Fitting a nanobody to the helices of ParE

The surface this nanobody covers is a helical face of ParE, a plasmid stabilization system protein from Bacteroidales. Leucine, valine and isoleucine side chains form a hydrophobic patch there, bordered by lysines, arginines, a glutamate and several neutral polar residues. All the structures and binding effects described here come from computation, and none has been measured.

The target sequence, which may be one domain of the protein: MVIKWLAPSRQSLKDIVAYYKKEYAENAALKLITEIRTSVERLKEFPELAAVEPLLMSRDKTYRSLVVTKTYKVIYYIENDIINISDIWDCRQSPETNKKKIKE

The starting nanobody: QVQLQESGGGLVQAGGSLRLSCTTSGLTSSIYSLSWFRQAPGEEREFVGAISRSSGSTDYADSVKGRFTISRDNAKNTFYLQMNSLKTEDTAVYYCAALVRDPRTGSPGPVYWGQGTQVTVSS

Folding the sequences together gives this model.
Amino acid sequence: MVIKWLAPSRQSLKDIVAYYKKEYAENAALKLITEIRTSVERLKEFPELAAVEPLLMSRDKTYRSLVVTKTYKVIYYIENDIINISDIWDCRQSPETNKKKIKE
Amino acid sequence: QVQLQESGGGLVQAGGSLRLSCTTSGLTSSIYSLSWFRQAPGEEREFVGAISRSSGSTDYADSVKGRFTISRDNAKNTFYLQMNSLKTEDTAVYYCAALVRDPRTGSPGPVYWGQGTQVTVSS
Repeated sequence: MVIKWLAPSRQSLKDIVAYYKKEYAENAALKLITEIRTSVERLKEFPELAAVEPLLMSRDKTYRSLVVTKTYKVIYYIENDIINISDIWDCRQSPETNKKKIKE
Repeated sequence: QVQLQESGGGLVQAGGSLRLSCTTSGLTSSIYSLSWFRQAPGEEREFVGAISRSSGSTDYADSVKGRFTISRDNAKNTFYLQMNSLKTEDTAVYYCAALVRDPRTGSPGPVYWGQGTQVTVSS
């Protein structure tokens, strides 16, 4: 299967770097992103590794959430043998804030 | 497109020191950070430490803090892991990993991995 990083997920990665850089913690951001990308590569072998995301069960697509750290998870769906990385959620934010980032 | 090659692994007695090297090639100007990871047999890959390319700042896992130091030599495109006061639990395959900027989108990623170098600490 092929992994496709959708625009919101790419923006989330940039935002993580920008936020942690402002907090003088750039190494923490780079470690986190390294872990996120490494975990996502596992989906090529195990595409249904992560559970269906309960907060998005009403959407058209079947979203799954891959837990990467205590505070971050990757939101994705599988379509036409493509693993679509839709967003990166910071689980410290409200469920409502995170849900709004996924419109379909 | 970044290629990584680790070297400097080997057998060392507990309390000893060892220096690992990670030589980088290809589009090395695109590297955001270089990280060291390690993996013992039957265990998950564990973060050891990292250095930011832009700031040169370093960070370490608690288990190695104060004993391990990451440095770089920009002229040689090489990063080092200096390991002091080694313990038997430091025995693992050590990997370097580079987080690279995607030139098409500017997004952080992908991650490139070296092949690993074995470190064995005997009692």

Residues are numbered sequentially along each chain, without an antibody numbering scheme. At the start, the nanobody's CDR1 loop rests on ParE's Leu30, and CDR2 makes hydrogen bonds to ParE's Glu26 and Asn27. CDR3 reaches across the target from Arg10 to Arg37, while the framework residues Phe37, Phe47 and Trp113 lie against the target's Thr34, Lys31 and Thr38, respectively. Every mutation is in the nanobody, and each mutant is built on and compared with the reference, meaning the best design so far.

The series begins in CDR2 with serine 55 to glycine, and computed binding goes down. Ser55 has no lasting contact with ParE, and the mutant cannot be placed on the target with confidence, so contacts do not explain the loss. Glycine gives a backbone more freedom, which may loosen a loop whose other serines form hydrogen bonds to the target. The starting design remains the reference.

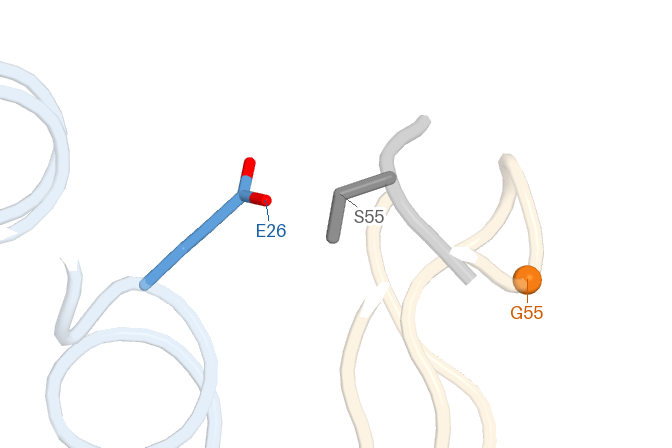
Serine 55 to glycine near ParE's Glu26, with the mutant laid onto the reference pose, the old side chain in gray, the new residue in orange and the target in blue. Throughout, dashed lines are the polar contacts of just the one model drawn; the discussion ignores those that don't recur across predictions.

With serine 33 to threonine, in CDR1, the modelled interaction gets weaker. Ser33 sits against ParE's Leu30. Threonine keeps the hydroxyl and adds a methyl group, which might seem a good match for a leucine, but the model finds no reliable pose. The position may be sensitive to the exact shape of its side chain, and serine stays.

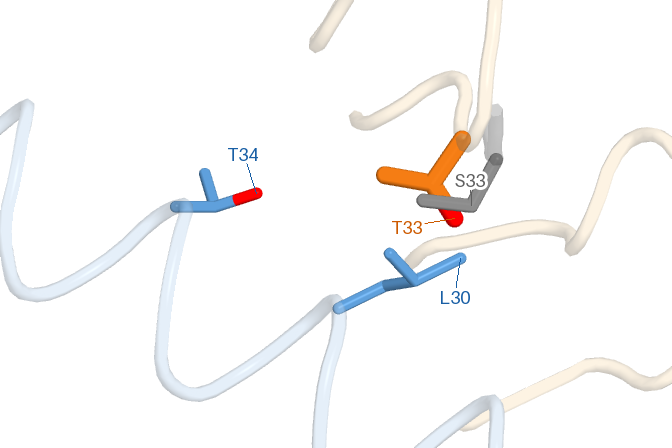
Serine 33 to threonine, with Leu30 and Thr34 of the target.

Changing glycine 106 to aspartate in CDR3 gives a mutant that is predicted to bind more tightly. Both the old and the new residue only graze ParE's Lys14, and no salt bridge appears. A negative charge could be favorable near this positively charged part of the target, or replacing glycine could steady the loop, but the contacts establish neither. The Asp106 mutant becomes the reference.

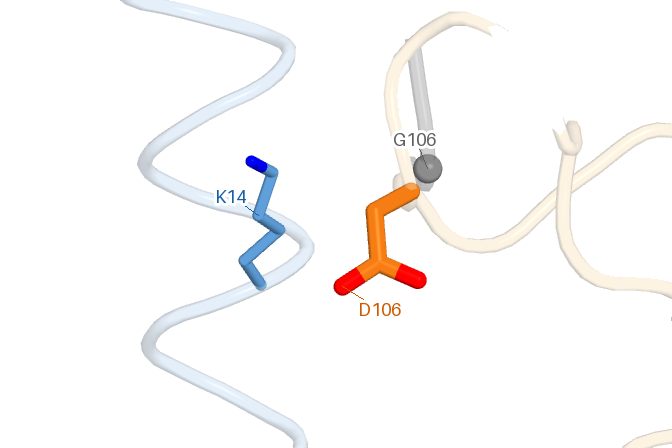
Glycine 106 to aspartate, with the target's Lys14.

Leucine 99 to isoleucine, also in CDR3, scores far below that reference. Leu99 nestles against ParE's Leu30 and Ile33 in the hydrophobic patch, whereas the mutant has no dependable pose. The two side chains have the same atoms, but isoleucine branches right beside the backbone, so the patch probably cares about shape as well as greasiness. Leucine is kept.

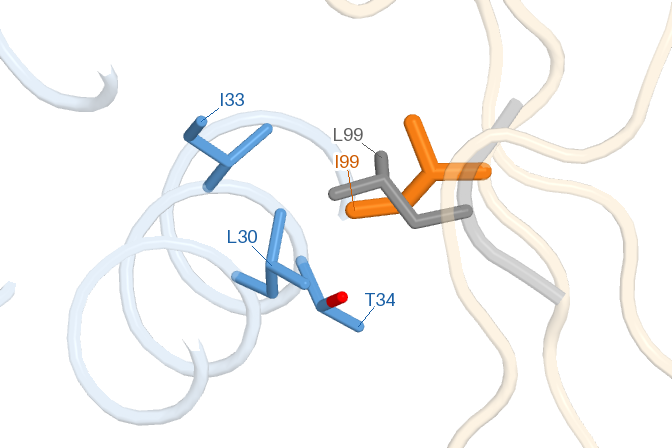
Leucine 99 to isoleucine, with Leu30, Ile33 and Thr34 of the target.

Back in CDR2, serine 52 to isoleucine makes the modelled interaction much stronger. Ser52 forms a hydrogen bond to ParE's Glu26 and another, involving the backbone, to Asn27. Ile52 gives up both and instead presses against Glu26, Asn27 and Leu30. Nearby, the nanobody's Ser54 loses its hydrogen bond to Glu26, and Ser57 loses its backbone hydrogen bond to Asn27. In exchange, Tyr32 of CDR1 gains contact with the target's Val17 and Glu26, including a hydrogen bond to the glutamate.

The mutant thus has fewer hydrogen bonds, yet it is favored. A likely reason is that exposed hydrogen bonds earn little, since water can make them too, while covering Leu30 and seating the tyrosine buries more nonpolar surface. Ile52 joins Asp106 in the reference.

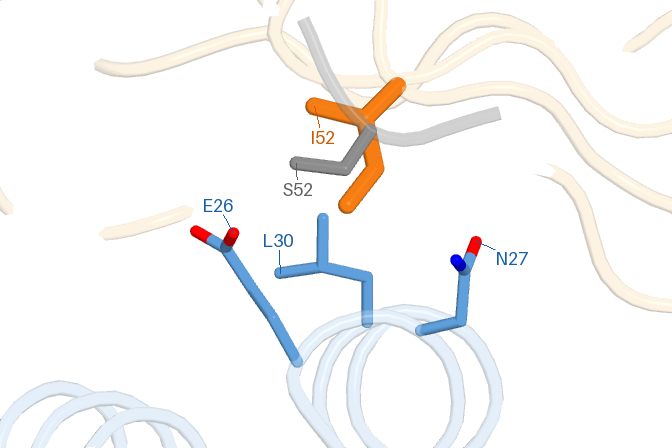
Serine 52 to isoleucine, with Glu26, Asn27 and Leu30 of the target.

For leucine 99 to aspartate, computed binding goes down sharply. The leucine's contacts with ParE's Leu30 and Ile33 give way to an uncertain pose. Aspartate branches at the same point as leucine, but it is charged, and moving a carboxylate out of water onto hydrocarbon is costly. Taken with the isoleucine result, this suggests the site needs both leucine's shape and its nonpolar character. The mutation is dropped.

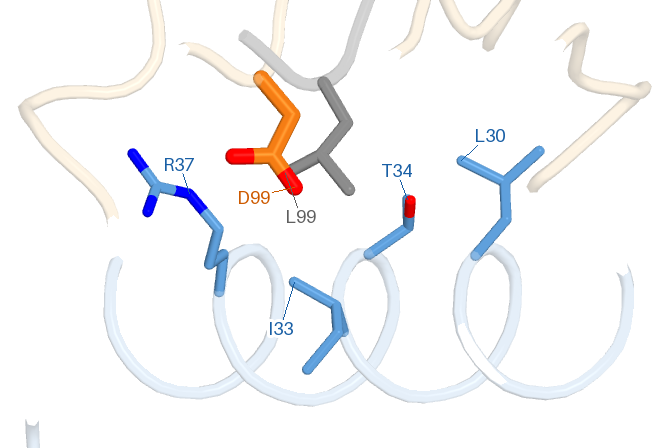
Leucine 99 to aspartate, with Leu30, Ile33, Thr34 and Arg37 of the target.

The mutant carrying glycine 109 to histidine in CDR3 is predicted to bind much more weakly. Gly109 only brushes ParE's Arg37, and with histidine there the model cannot settle on a placement. The glycine directly follows Pro108, which lies on the hydrophobic patch, so a side chain here may crowd the target or disturb the turn that positions the proline. The reference is unchanged.

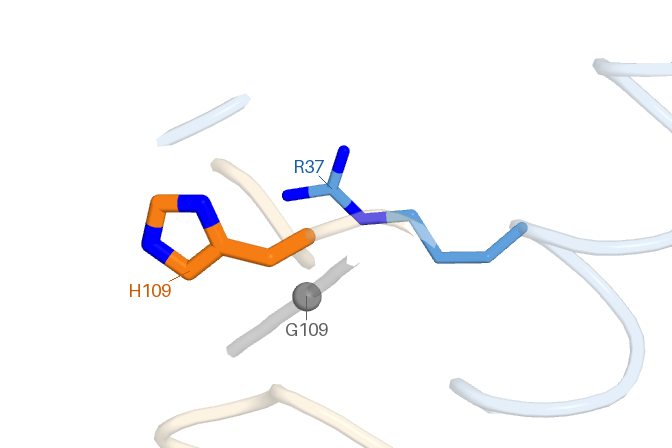
Glycine 109 to histidine, laid onto the reference pose, with the target's Arg37.

Leucine 99 to isoleucine now comes up on the reference that contains Ile52, and it scores far below that design. This time there is a pose to inspect. Ile99 still touches ParE's Leu30 but no longer reaches Ile33, and the nanobody's Ser33 also loses contact with Leu30. That supports the idea that leucine, with its branch farther from the backbone, spans the two target residues in a way isoleucine cannot. Leu99 stays.

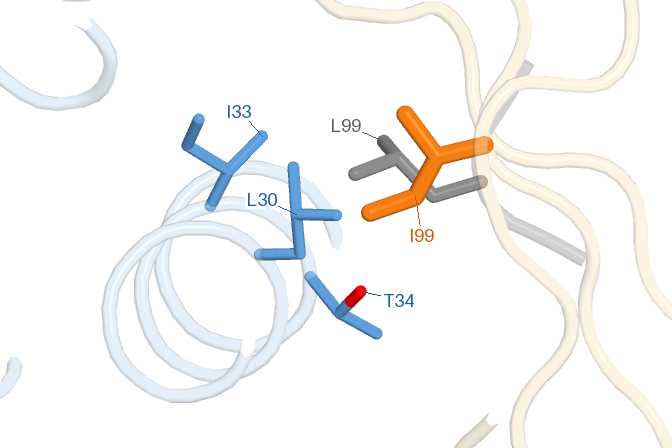
Leucine 99 to isoleucine in the design containing Ile52, with Leu30, Ile33 and Thr34 of the target.

When CDR1 takes serine 33 to aspartate, the modelled interaction gets much weaker. Asp33 lies against ParE's Leu30, as the serine does, but the surroundings shift. The nanobody's Phe37 picks up the target's Glu35, its Ala50 touches Leu30, and its Glu44 forms a salt bridge with the target's Arg42. Meanwhile Tyr32 loses Val17 and Glu26, hydrogen bond included. A larger, charged residue beside Leu30 appears to unseat the tyrosine, and the new contacts evidently do not compensate. Serine is retained.

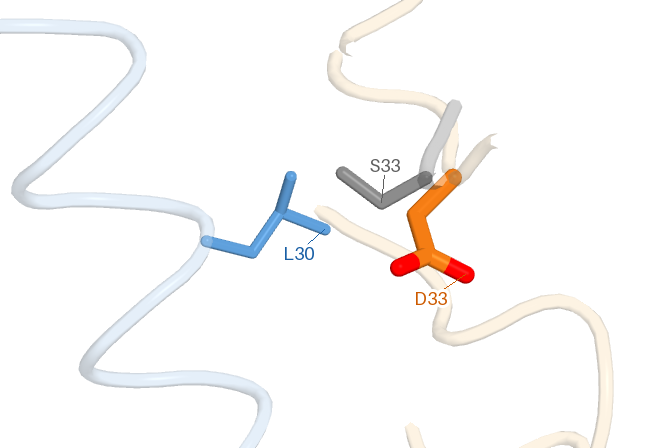
Serine 33 to aspartate, with the target's Leu30.

One residue earlier, tyrosine 32 to arginine sends computed binding down a long way. Tyr32 lies against ParE's Val17, Glu26 and Leu30 and hydrogen bonds to the glutamate, while Arg32 merely skims all three. Arginine could in principle pair with Glu26, but no salt bridge forms. Its flexible chain seems a poor substitute for a flat ring with a hydroxyl at the tip, so tyrosine stays.

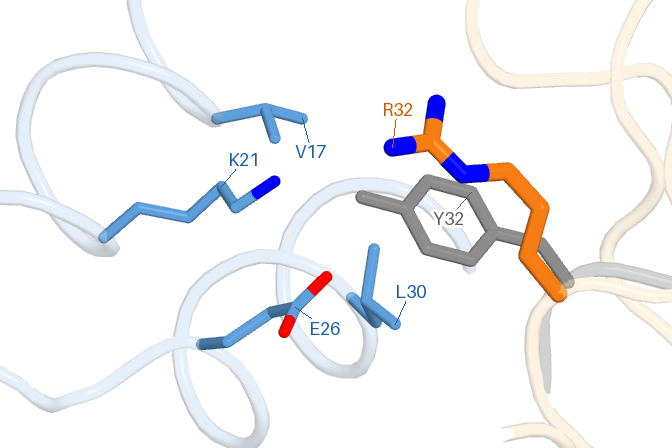
Tyrosine 32 to arginine, with Val17, Lys21, Glu26 and Leu30 of the target.

Serine 33 to lysine is predicted to bind much more weakly than the reference. In place of the serine's close approach to ParE's Leu30, there is no trustworthy pose. Lysine is long and charged, and it probably fits badly in this spot. With both charges now tried at position 33, the sign of the charge does not look like the issue. The mutant is set aside.

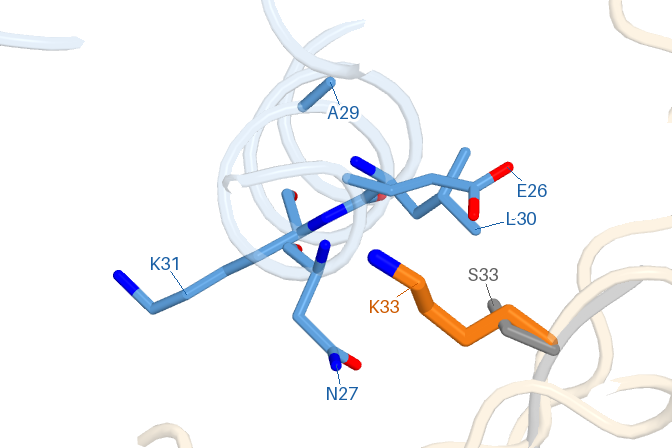
Serine 33 to lysine, laid onto the reference pose, with Glu26, Asn27, Ala29, Leu30 and Lys31 of the target.

Shrinking the same residue, serine 33 to alanine, makes the modelled interaction much weaker. The pose is uncertain, so the contact with ParE's Leu30 cannot be followed. Crowding cannot be the whole story here, because alanine is simply serine without its hydroxyl. The position may need both small size and that hydroxyl, perhaps to support the nanobody's own structure, since Ser33 makes no hydrogen bond to ParE. The reference keeps its serine.

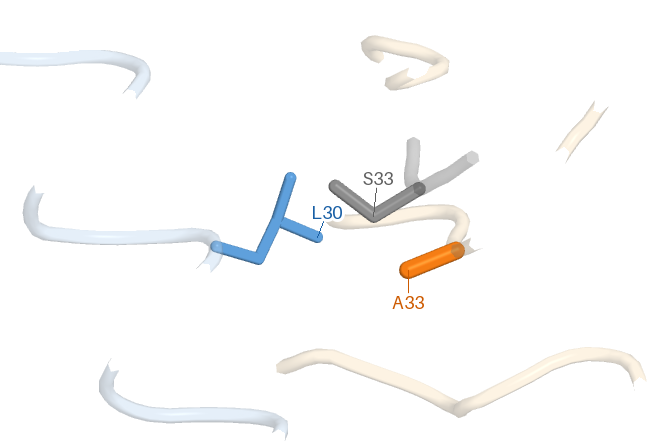
Serine 33 to alanine, with the target's Leu30.

In CDR3, glycine 109 to aspartate scores far below the reference. The glycine's glancing contact with ParE's Arg37 might suggest an opening for a salt bridge, but the mutant yields no convincing pose. Histidine and aspartate differ in size and charge and both fare badly, which points to a need for glycine's lack of bulk or its backbone freedom. Gly109 remains.

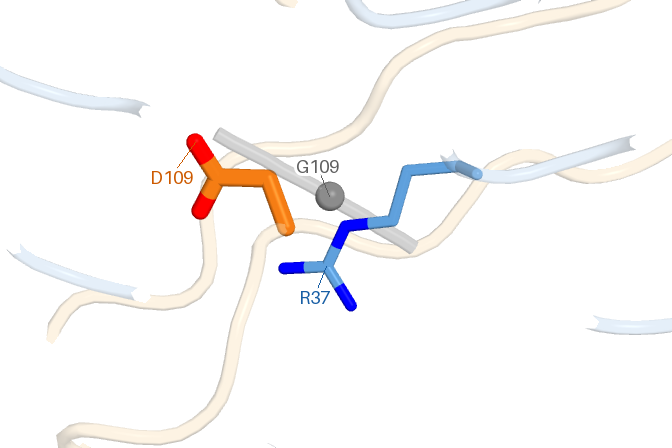
Glycine 109 to aspartate, laid onto the reference pose, with the target's Arg37.

With serine 107 to leucine, in the same loop, computed binding goes up. In the reference, Ser107 touches only Lys14 of ParE, whereas Leu107 reaches Arg10, Leu13 and Lys14. Arginine and lysine have hydrocarbon stems beneath their charged tips, and these, together with Leu13, plausibly make a good bed for leucine. The nanobody's Arg101 also comes close to the target's Lys21, a meeting of like charges that the gain apparently outweighs. Leu107 is carried into the reference.

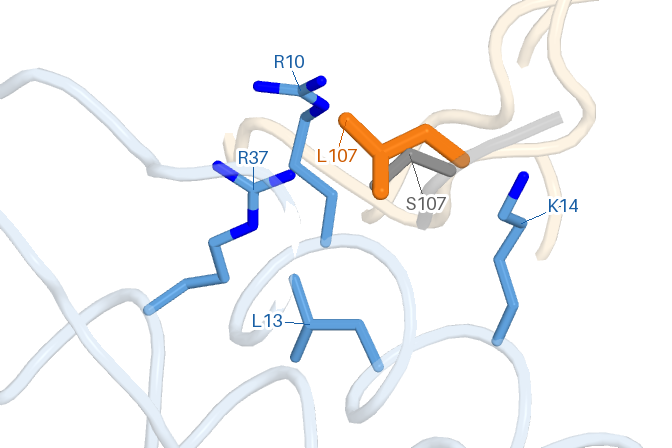
Serine 107 to leucine, with Arg10, Leu13, Lys14 and Arg37 of the target.

Next door, proline 108 to serine leaves the modelled interaction much weaker. Pro108 fits against ParE's Leu13, Val17 and Ile33 and makes a backbone hydrogen bond to Arg37, while the serine mutant cannot be positioned reliably. Proline offers both a nonpolar ring and a constrained backbone, and serine likely gives up the benefit of each. The proline is kept.

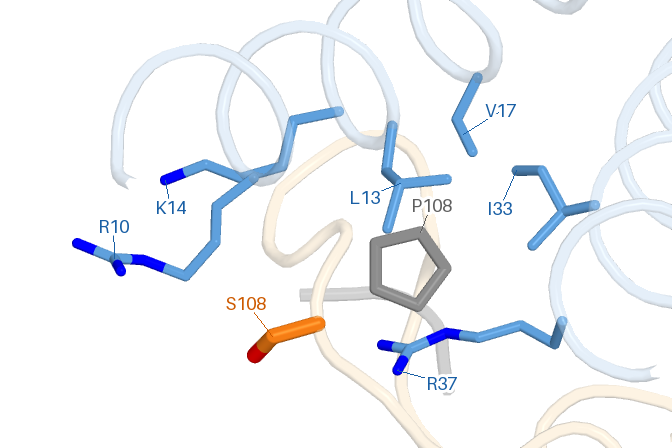
Proline 108 to serine, laid onto the reference pose, with Arg10, Leu13, Lys14, Val17, Ile33 and Arg37 of the target.

Tyrosine 32 to threonine in CDR1 is predicted to bind much more weakly. Where tyrosine spans ParE's Val17, Glu26 and Leu30, threonine makes only faint contact with Leu30, and the hydrogen bond to Glu26 is gone. The nanobody's Arg101 is no longer close to the target's Lys21, but any relief from that is not enough. Threonine has a hydroxyl and arginine has length, yet neither replaces tyrosine, which suggests that the ring and the placement of its hydroxyl matter. The reference stands.

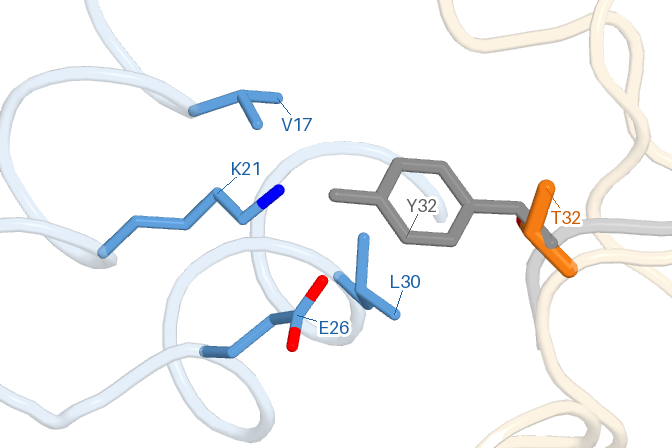
Tyrosine 32 to threonine, with Val17, Lys21, Glu26 and Leu30 of the target.

The best design overall combines serine 52 to isoleucine, glycine 106 to aspartate and serine 107 to leucine. It is predicted to bind much more tightly than the starting nanobody, and its interface is modelled with confidence.

Its sequence: QVQLQESGGGLVQAGGSLRLSCTTSGLTSSIYSLSWFRQAPGEEREFVGAIIRSSGSTDYADSVKGRFTISRDNAKNTFYLQMNSLKTEDTAVYYCAALVRDPRTDLPGPVYWGQGTQVTVSS

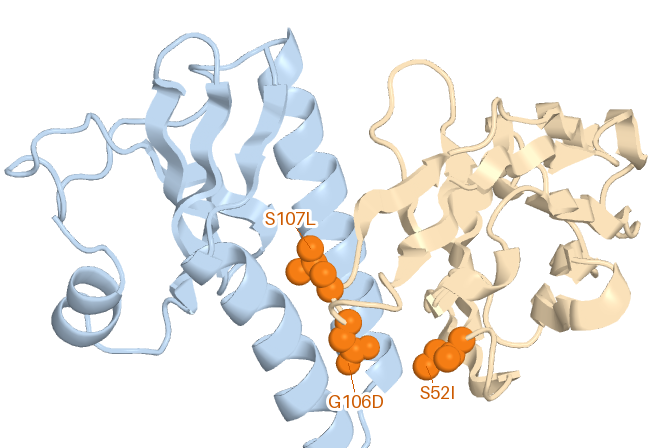
The whole final complex, with ParE in pale blue, the nanobody in pale orange and the side chains that differ from the start as orange spheres.

On this face of ParE, the predictions favor a binder that closely covers the target's Leu13, Val17, Leu30 and Ile33. In the nanobody, that means leucine at 99 to span Leu30 and Ile33, proline at 108 to sit on the patch, and tyrosine at 32 to cover Val17 and Leu30 while hydrogen bonding to Glu26. At the edges, they favor nonpolar side chains over serine, with isoleucine at 52 beside Leu30 and leucine at 107 against Arg10, Leu13 and Lys14. Aspartate is preferred to glycine at 106, for reasons the contacts leave open. The framework's Phe37, Phe47 and Trp113 keep their contacts throughout the move from starting to final design, though their importance is untested.

The predictions also favor keeping serine at 33 and 55 and glycine at 109, however little these residues touch. They argue against putting charges on the hydrophobic patch, against adding a charge at 32 or 109 just because an opposite one lies nearby, and against assuming that a similar side chain will do, since isoleucine for leucine at 99 and threonine or alanine for serine at 33 all lower computed binding.